A phenylalanine, the lone aromatic residue in a largely helical patch flanked by arginines, marked the nanobody's site on the target, an ABC transporter protein from Pseudomonadota. All structures and outcomes were computed, with each mutant judged on its predicted interface and none measured in an assay.

Target sequence: MRAARRAAVAWLAAASLLGGCAAAGSPAASRDPLEPLNRAVFEFNDTVDRAVLEPVARRYHDYLPENLRMVIGNVFGNLADLWTAANQLLQGKPAEAASDLSRFVLNSTLGFAGLADIATPAGFEKHHEDFGQTLGRWGLPAGPYLVLPLLGPSSLRDAPGRFVDYQGDLVLAIDSAGQRNNALVLRTIDERAQLLRAQRLVEGAALDRYSFIRDGYLQRRRNQVYDGNPPEEEAPAYDSEDDPEAPGASGAPAAAPTTVPASVPRTDGNR

Starting nanobody: DVQLVESGGGLVQPGGSLRLSCAASESIFRKNPLAWYRQGPGEQRELVAVIYDDGTGVYADSVKGRFTISRDNAKNMVYLLMSNLRPEDTAVYYCNRDAYDPWGQGTQVTVSS

A model of the two together, with the target as the first chain:
């Protein structure tokens, strides 16, 4: 019982110390210094997925009507909005936190306990925030890429952040072990089923699936941490040497004299 | 029936730029990742870039830093801004949500040295 909690605390302590070292790490090796290990774990995860999770998720996708799958996704998405709001606030984004909380309230009441998503049409954009993003916003770099057994792509920052996310997971807070486990299985199946189309995008076309997924994960996480506006990093250093200032870069937004966009017209390029 | 229409291809000089467009029906566009592929003469179709519904773009190594994928959810449009084009980028470019769905006509991009 309490061994898992002590293990989680020990992991958070170790990750904090390792995170500091990773922040000072070498630029050339910072992305995937553990590639041989990560490839082995990736192959294990892929084998388990093809043997079990993907066939189940395909049956779920094929048996249930799209409308029912959408309702299931809306319910779990609604539960996730609370933790997203908490992470928005921890990141110093109270307006976005209020928006995400408003999503939860609207969808829980007028959306019939989360069955319908009425907040998005009402102008409350859905966000996905987790503690790994919060740590990144606080200045912790991702560090080395890690593939976690059965959990998939992660990083030195994001892996311990996942343990914190478990504390805000309302499905894990369900008292009945039977109802909790059924809800977790359903959520896992639904989430995997949502990826079936993305899987088909790369089948028959991808060169090295491991590298494509790794690069995609790291790019998506960096984009998520900076809400679509990542600063330049060592990986894009070659682009910055070849990116002279364009004559037309000072268009209409130049009339916005804020300290960030007007004095640095290279902001907001990644939306 | 899959309704994806590619456009914007043409003939450009090396180092030039082009912007490809992909118009998709609402049912295809909604909550789906979309991708650009290309197929050169006598070659297999290869993945160029993927754009997720949150706007995150992921790129093949051969085009990273030169191509930018984007989407406009209001217009159901996906774009591929190609810059610093090279002769090896010459291909027919396709947009699709699923490698198993029917392919459109594609749009020819030719980079002539």
């Amino acid at each position: 019982m309490r061994a898992a909690r002590r293990a989680a605390v020990a992991w958070l302590a170790a990750a904090s110390l390792l995170g500091g070292c990773a922040a000072a790490g070498s630029p050339a090796a910072s992305r995937d210094p553990l590639e041989p290990l990560n490839r082995a774990v990736f192959e294990f995860n892929d084998t388990v997925d093809r043997a079990v999770l993907e066939p189940v998720a395909r049956r779920y996708h094929d048996y249930l009507p799209e409308n029912l799958r959408m309702v299931i996704g809306n319910v779990f998405g609604n539960l996730a909005d609370l933790w997203t709001a908490a992470n928005q606030l921890l990141q110093g984004k109270p307006a976005e936190a209020a928006s995400d909380l408003s999503r939860f309230v609207l969808n829980s009441t007028l959306g019939f306990a989360g069955l319908a998503d009425i907040a998005t049409p009402a102008g409350f954009e859905k966000h996905h925030e987790d503690f790994g993003q919060t740590l990144g916003r606080w200045g912790l770099p991702a560090g080395p890429y890690l593939v976690l057994p059965l959990l998939g792509p992660s990083s030195l920052r994001d892996a311990p952040g996942r343990f914190v996310d478990y504390q805000g997971d309302l499905v894990l807070a369900i008292d009945s072990a039977g109802q909790r486990n059924n809800a977790l299985v359903l959520r896992t199946i639904d989430e995997r089923a949502q990826l079936l189309r993305a899987q088909r995008l790369v089948e028959g076309a991808a060169l090295d699936r491991y590298s494509f997924i790794r690069d995609g994960y790291l790019q998506r996480r960096r984009n998520q941490v900076y809400d679509g506006n990542p600063p330049e990093e060592e990986a894009p250093a070659y682009d910055s040497e070849d990116d002279p200032e364009a004559p037309g870069a000072s268009g209409a937004p130049a009339a916005a004299p804020t300290t960030v966009p007007a004095s640095v017209p290279r902001t907001d390029g990644n939306r | 029936d899959v309704q994806l229409v590619e456009s914007g291809g043409g003939l450009v000089q090396p180092g030039g730029s082009l912007r490809l467009s992909c118009a998709a029906s609402e049912s295809i566009f909604r909550k789906n990742p979309l991708a650009w592929y290309r197929q050169g003469p006598g070659e297999q179709r290869e993945l160029v870039a993927v754009i997720y519904d949150d706007g995150t773009g992921v790129y093949a190594d051969s085009v990273k830093g030169r191509f930018t994928i984007s989407r406009d959810n209001a217009k159901n449009m996906v774009y591929l801004l190609m810059s610093n084009l090279r002769p090896e980028d010459t291909a027919v470019y396709y947009c699709n949500r699923d490698a198993y769905d029917p392919w459109g006509q594609g749009t020819q991009v030719t980079v002539s040295s």

Numbering is sequential along each chain, not by an antibody scheme. The binder has 113 residues, so all higher numbers belong to the target. Initially, binder framework residues Y37 and L47 and CDR2 residue V58 covered a nonpolar patch formed by target L201, A205 and F212. Binder D54, K64 and D98 formed salt bridges with target R220, D215 and R200, respectively.

The first mutant combined N32→L in CDR1, where asparagine hydrogen-bonded to target R197, with T56→W in CDR2, where threonine rested against Q219 and R220. It scored far below the starting design, which remained the current lead. No reliable pose emerged. Lost hydrogen bonding or added bulk could have been responsible, but the substitutions were not separated.

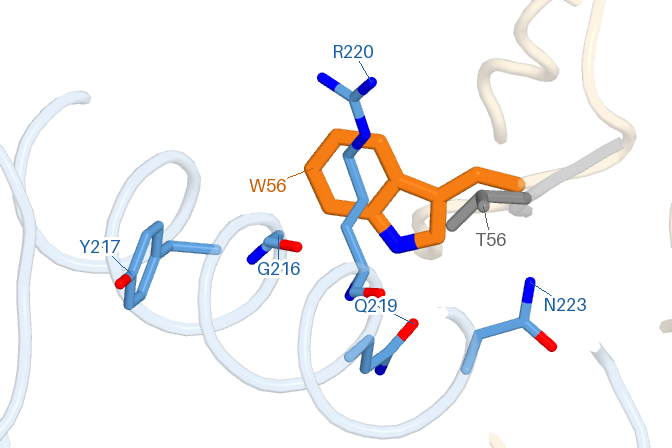
T56→W overlaid on the earlier pose near Q219, R220 and N223, with the old side chain gray, the new one orange and target residues blue. The close-ups each come from a single predicted structure, whose polar contacts are dashed; the text counts only contacts that most of the models share.

G55→D replaced a CDR2 glycine that had no consistent target contact. It was predicted to strengthen binding and became the current lead. The pose shifted, but D55 also stayed clear of the target, so direct contacts did not explain the gain.

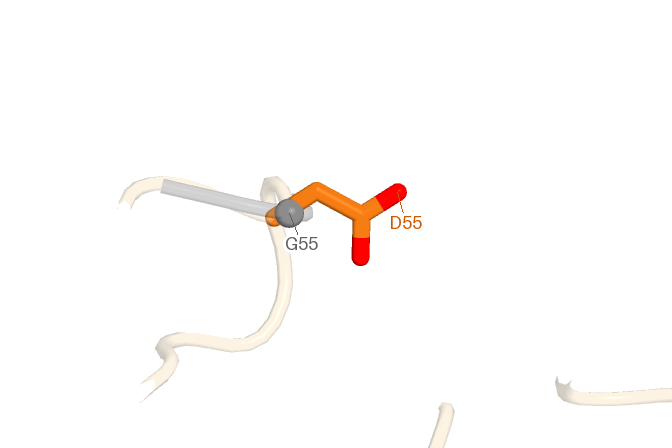
G55→D, with the old binder overlaid on the new pose and no target residue near enough to draw.

D54→L removed the CDR2 carboxylate that lay against target R220 in a salt bridge. The mutant scored far below the current lead and could not be placed with confidence. Leucine resembles aspartate in shape but cannot pair with arginine, suggesting that the charge mattered.

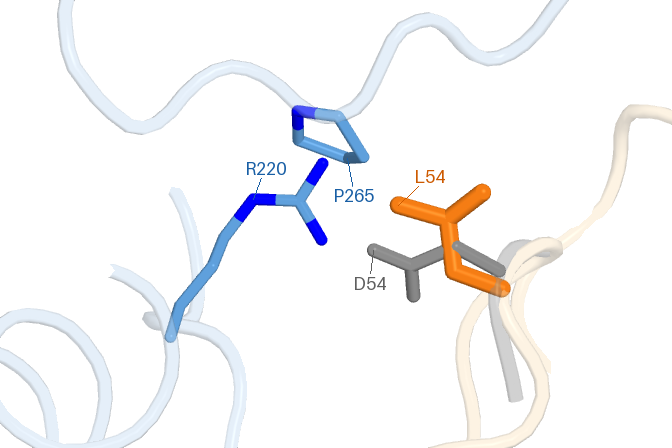
D54→L overlaid on the earlier pose, with target R220 and P265.

L34→M in CDR1, where leucine grazed target L201, was paired with G57→A at a CDR2 position lacking steady contact. Together they were predicted to diminish binding. M34 made no lasting contact, while the A57 backbone hydrogen-bonded to Q219 and binder V50 reached L201. The shifted pose lost the N32–R197 hydrogen bond and the P33–A198 and L47–A205 packing, which may have outweighed those gains.

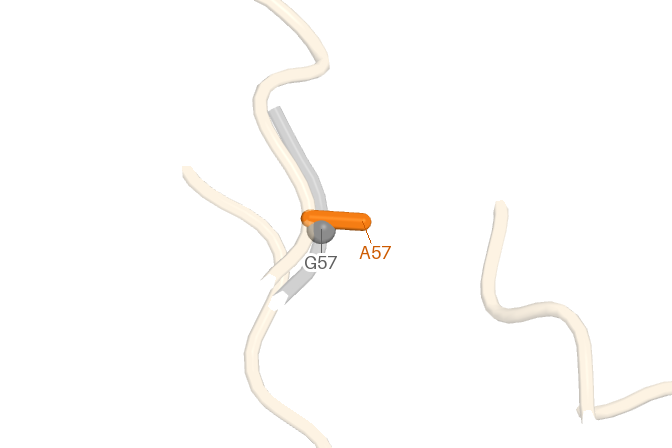
G57→A, with the old binder overlaid on the new pose and no target residue within drawing range.

T56→E lengthened and charged a side chain that now only brushed target R220 and N223. This mutant was predicted to bind worse. After a shift in pose, E56 merely skimmed N223 and formed no salt bridge with R220, so the added charge apparently found no partner.

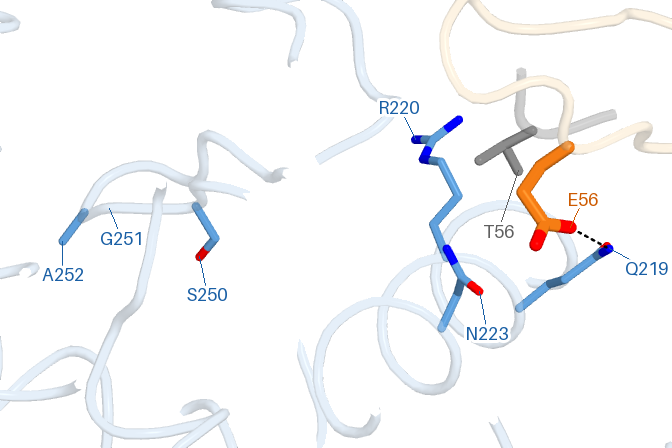
T56→E near target Q219, R220 and N223.

T56→N put an amide at the same lightly contacting position. It scored below the current lead. N56 hydrogen-bonded to the target backbone at G216 and R220 and lay against Q219 and R220, but in a different pose. Threonine's compact shape may have suited the overall fit better than either polar replacement.

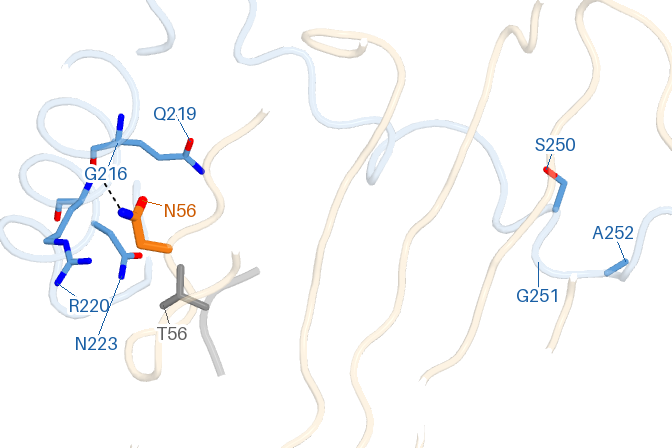
T56→N with target G216, Q219, R220 and N223.

V58→W enlarged the CDR2 residue seated on target F212 and G216. Binding was predicted to weaken. W58 kept F212 but left G216. Binder A99 and Y100 gained hydrogen bonds to R200 and E203, whereas L47 lost V202 and A205, and the K64–D215 salt bridge broke. The indole probably displaced the binder from a surface that fitted valine closely.

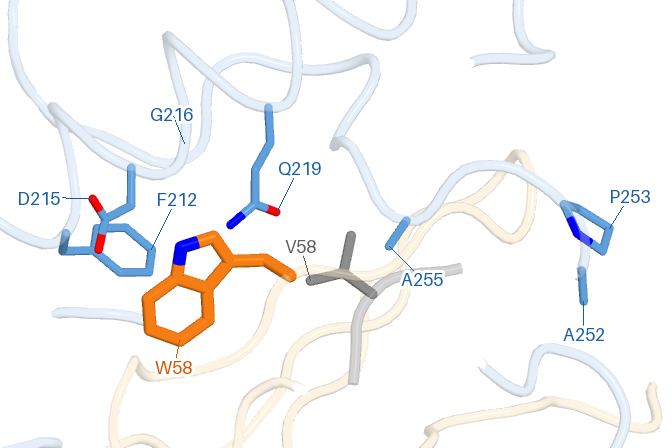
V58→W beside target F212, D215 and G216.

K31→D reversed the charge of a CDR1 residue with no persistent target contact. The result scored below the current lead. The pose moved and D31 marginally touched R271, at the target's C terminus, which offered no clear explanation.

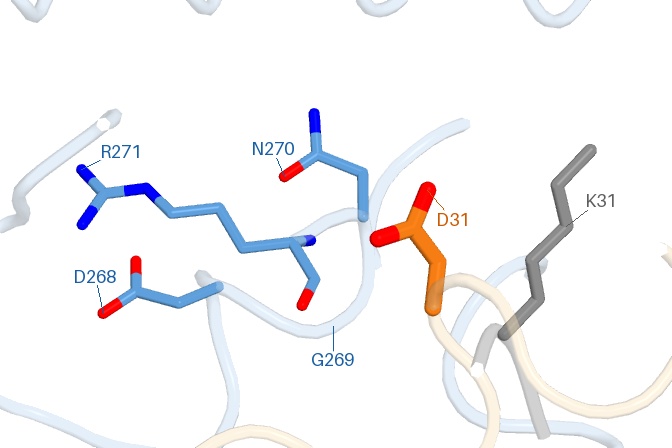
K31→D near target residues D268 to R271.

R97→P removed a CDR3 positive charge that sat close to target R197. The mutant was predicted to bind worse. The P97 backbone hydrogen-bonded to R197 and binder K31 settled against that arginine, but N32 lost its hydrogen bond to it. Proline's backbone constraint may have cost more than was gained by relieving repulsion.

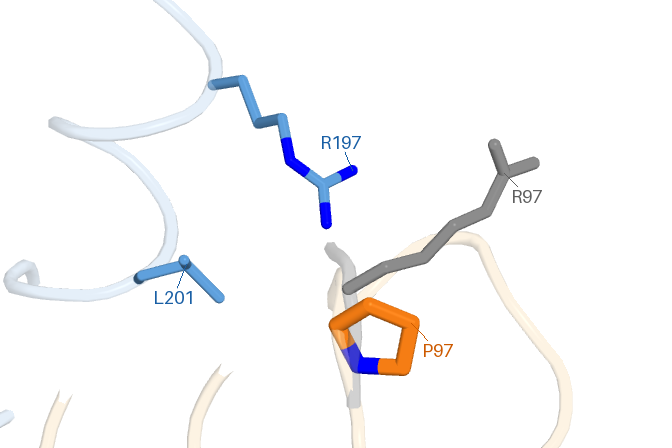
R97→P with target R197 and L201.

K31→N, at the CDR1 position without steady contact, was combined with V58→Q, at the valine on target F212 and G216. The pair was predicted to diminish binding. N31 remained unengaged. Q58 kept both contacts and hydrogen-bonded to the F212 backbone, and the binder's G57 backbone bonded to Q219, but L47 slipped off V202. A longer, polar residue at 58 may have disturbed the packing, although neither substitution was tested alone.

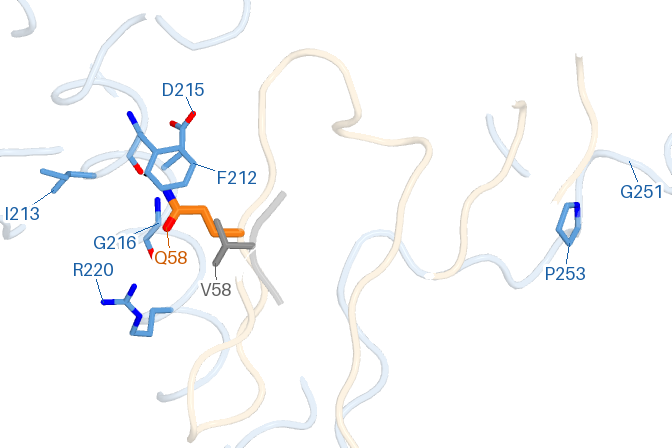
V58→Q with target F212, D215 and G216.

Y52→H shrank a CDR2 aromatic ring that was only lightly touching target A198. It scored below the current lead. H52 made glancing contact with G216 and R220, and the N32–R197 hydrogen bond disappeared as the pose shifted. That indirect loss may have contributed.

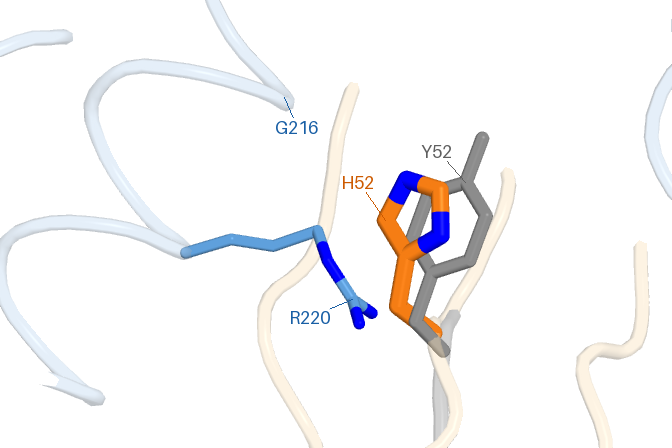
Y52→H near target G216 and R220, with the old binder overlaid on the new pose.

R97→D reversed the CDR3 charge next to target R197. It was predicted to boost binding and joined D55 in the current lead. D97 only grazed R197 and L201, while binder N32 lost its hydrogen bond to R197 and P33 left A198 and L201. The likely benefit was electrostatic, with repulsion turned into attraction and without proline's constraint, although D97 formed no salt bridge.

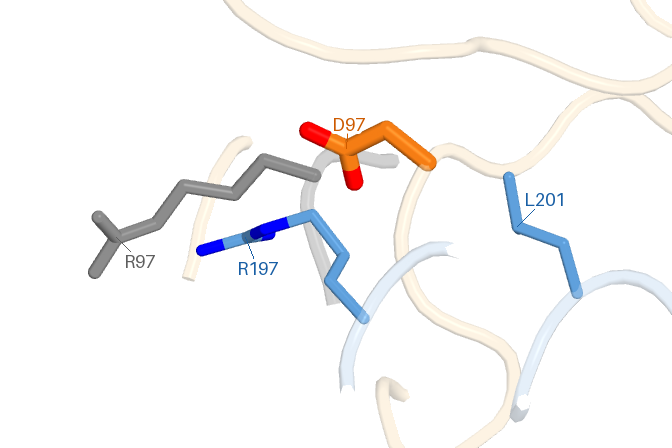
R97→D with target R197 and L201.

D54→T replaced the aspartate that now both paired with target R220 and hydrogen-bonded to N223. The mutant was predicted to bind far worse. T54 held no steady contact, and although binder P33 regained A198 and L201, L47 lost its backbone hydrogen bond to A205 and its packing on A205 and A206. As with leucine, a neutral residue seemed unable to stand in for the carboxylate.

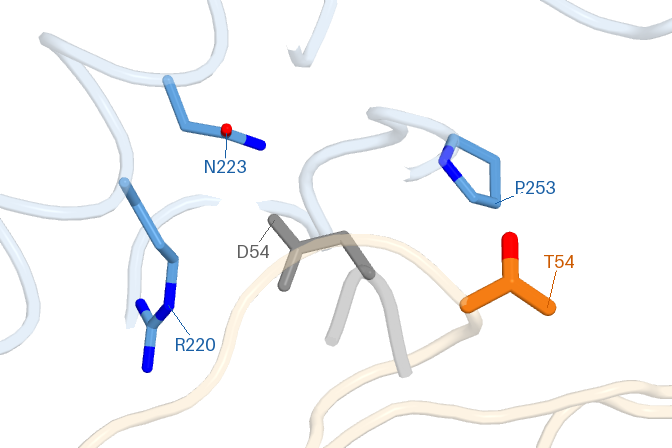
D54→T near target R220 and N223.

D55→I made the noncontacting CDR2 aspartate hydrophobic. It scored far below the current lead. I55 also stayed off the target, yet the binder adopted a different pose. Aspartate's advantage over both glycine and isoleucine might reflect loop conformation or long-range charge effects, since contacts did not account for it.

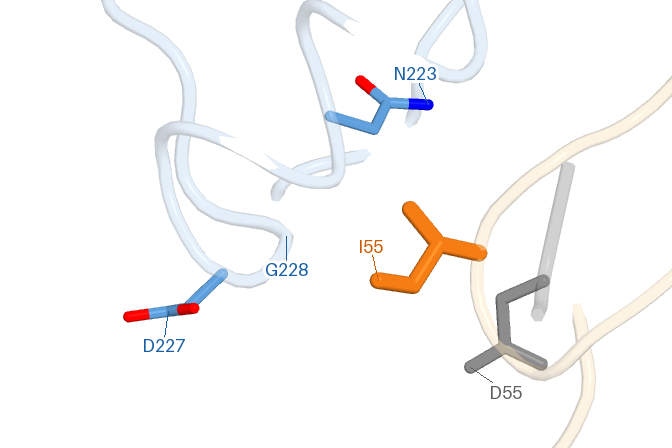
D55→I near target N223, D227 and G228, with the old binder overlaid on the new pose.

V58→H introduced a polar ring where valine lay against target F212, D215 and G216. It was predicted to weaken binding greatly. H58 retained F212 and G216 but not D215, and the binder docked differently, again suggesting little room for a larger side chain.

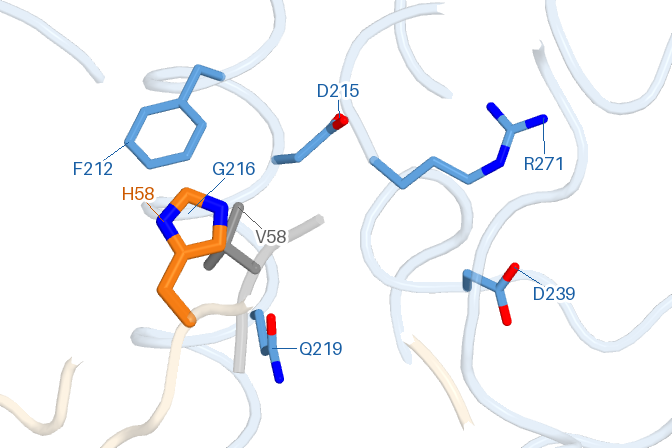
V58→H with target F212, D215 and G216.

V58→I added a single methylene to the same valine on F212, D215 and G216. The mutant scored below the current lead. I58 lost D215, and although binder P33 gained A198, Y37 left A205 and L47 lost both its A205 backbone bond and its A206 contact. Even this small enlargement appeared to pry the framework from the target loop.

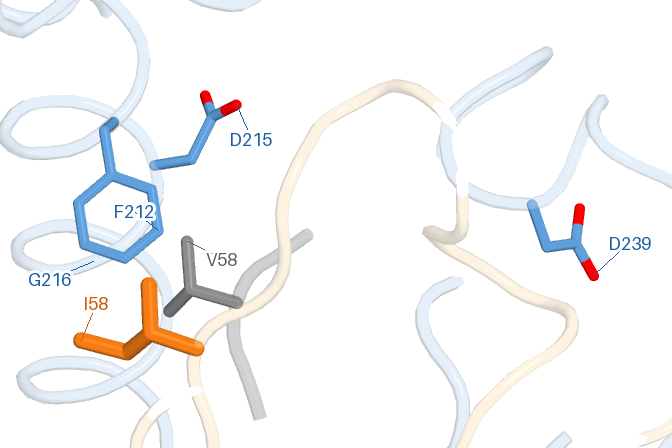
V58→I beside target F212, D215 and G216.

V50→M and Y52→L together changed the CDR2 residues resting on target F212 and R220, respectively. The double mutant was predicted to bind better and became the current lead. M50 spread across A198, L201, V202 and F212, while L52 only brushed R220. Binder E46 gained contact with L207, and the D97 backbone hydrogen-bonded to R197. Flexible methionine plausibly filled the nonpolar patch more fully, but the gain could be assigned only to the pair.

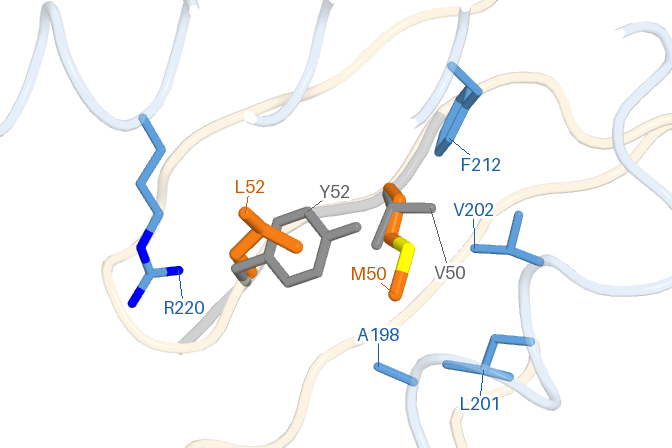
V50→M and Y52→L with target A198, L201, V202, F212 and R220, the old binder overlaid on the new pose.

The best design carried V50→M, Y52→L, G55→D and R97→D. It scored far above the starting nanobody, and its interface was predicted with confidence.

Final nanobody: DVQLVESGGGLVQPGGSLRLSCAASESIFRKNPLAWYRQGPGEQRELVAMILDDDTGVYADSVKGRFTISRDNAKNMVYLLMSNLRPEDTAVYYCNDDAYDPWGQGTQVTVSS

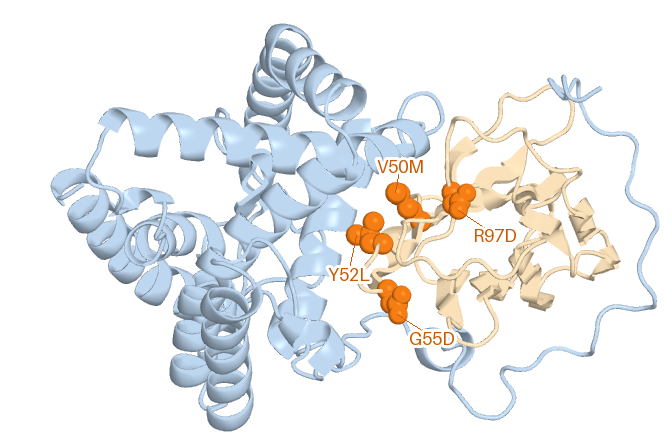
The final complex, with the target pale blue, the binder pale orange and the substituted side chains as orange spheres.

Overall, the predictions favored a nonpolar binder center with acidic edges. Binder Y37, L47 and M50 covered the target surface from A198 to F212, with methionine at 50 supported only alongside leucine at 52. Position 58 called for a small hydrophobic residue against F212 and G216, and valine scored above every larger replacement. Threonine was preferred at 56, beside Q219, R220 and N223.

At the edges, the models favored a carboxylate at binder position 54 for target R220, which D53 also engaged in the final complex. Aspartate was preferred at 55, despite its lack of contact, and at 97, near R197. Binder D98 paired with R197 and R200, and K64 with D215, though neither was varied. The predictions argued against neutralizing 54, placing isoleucine at 55, enlarging 56 or 58, and having arginine or proline at 97. New hydrogen bonds were not enough to raise predicted binding when they came with a loss of L47 packing.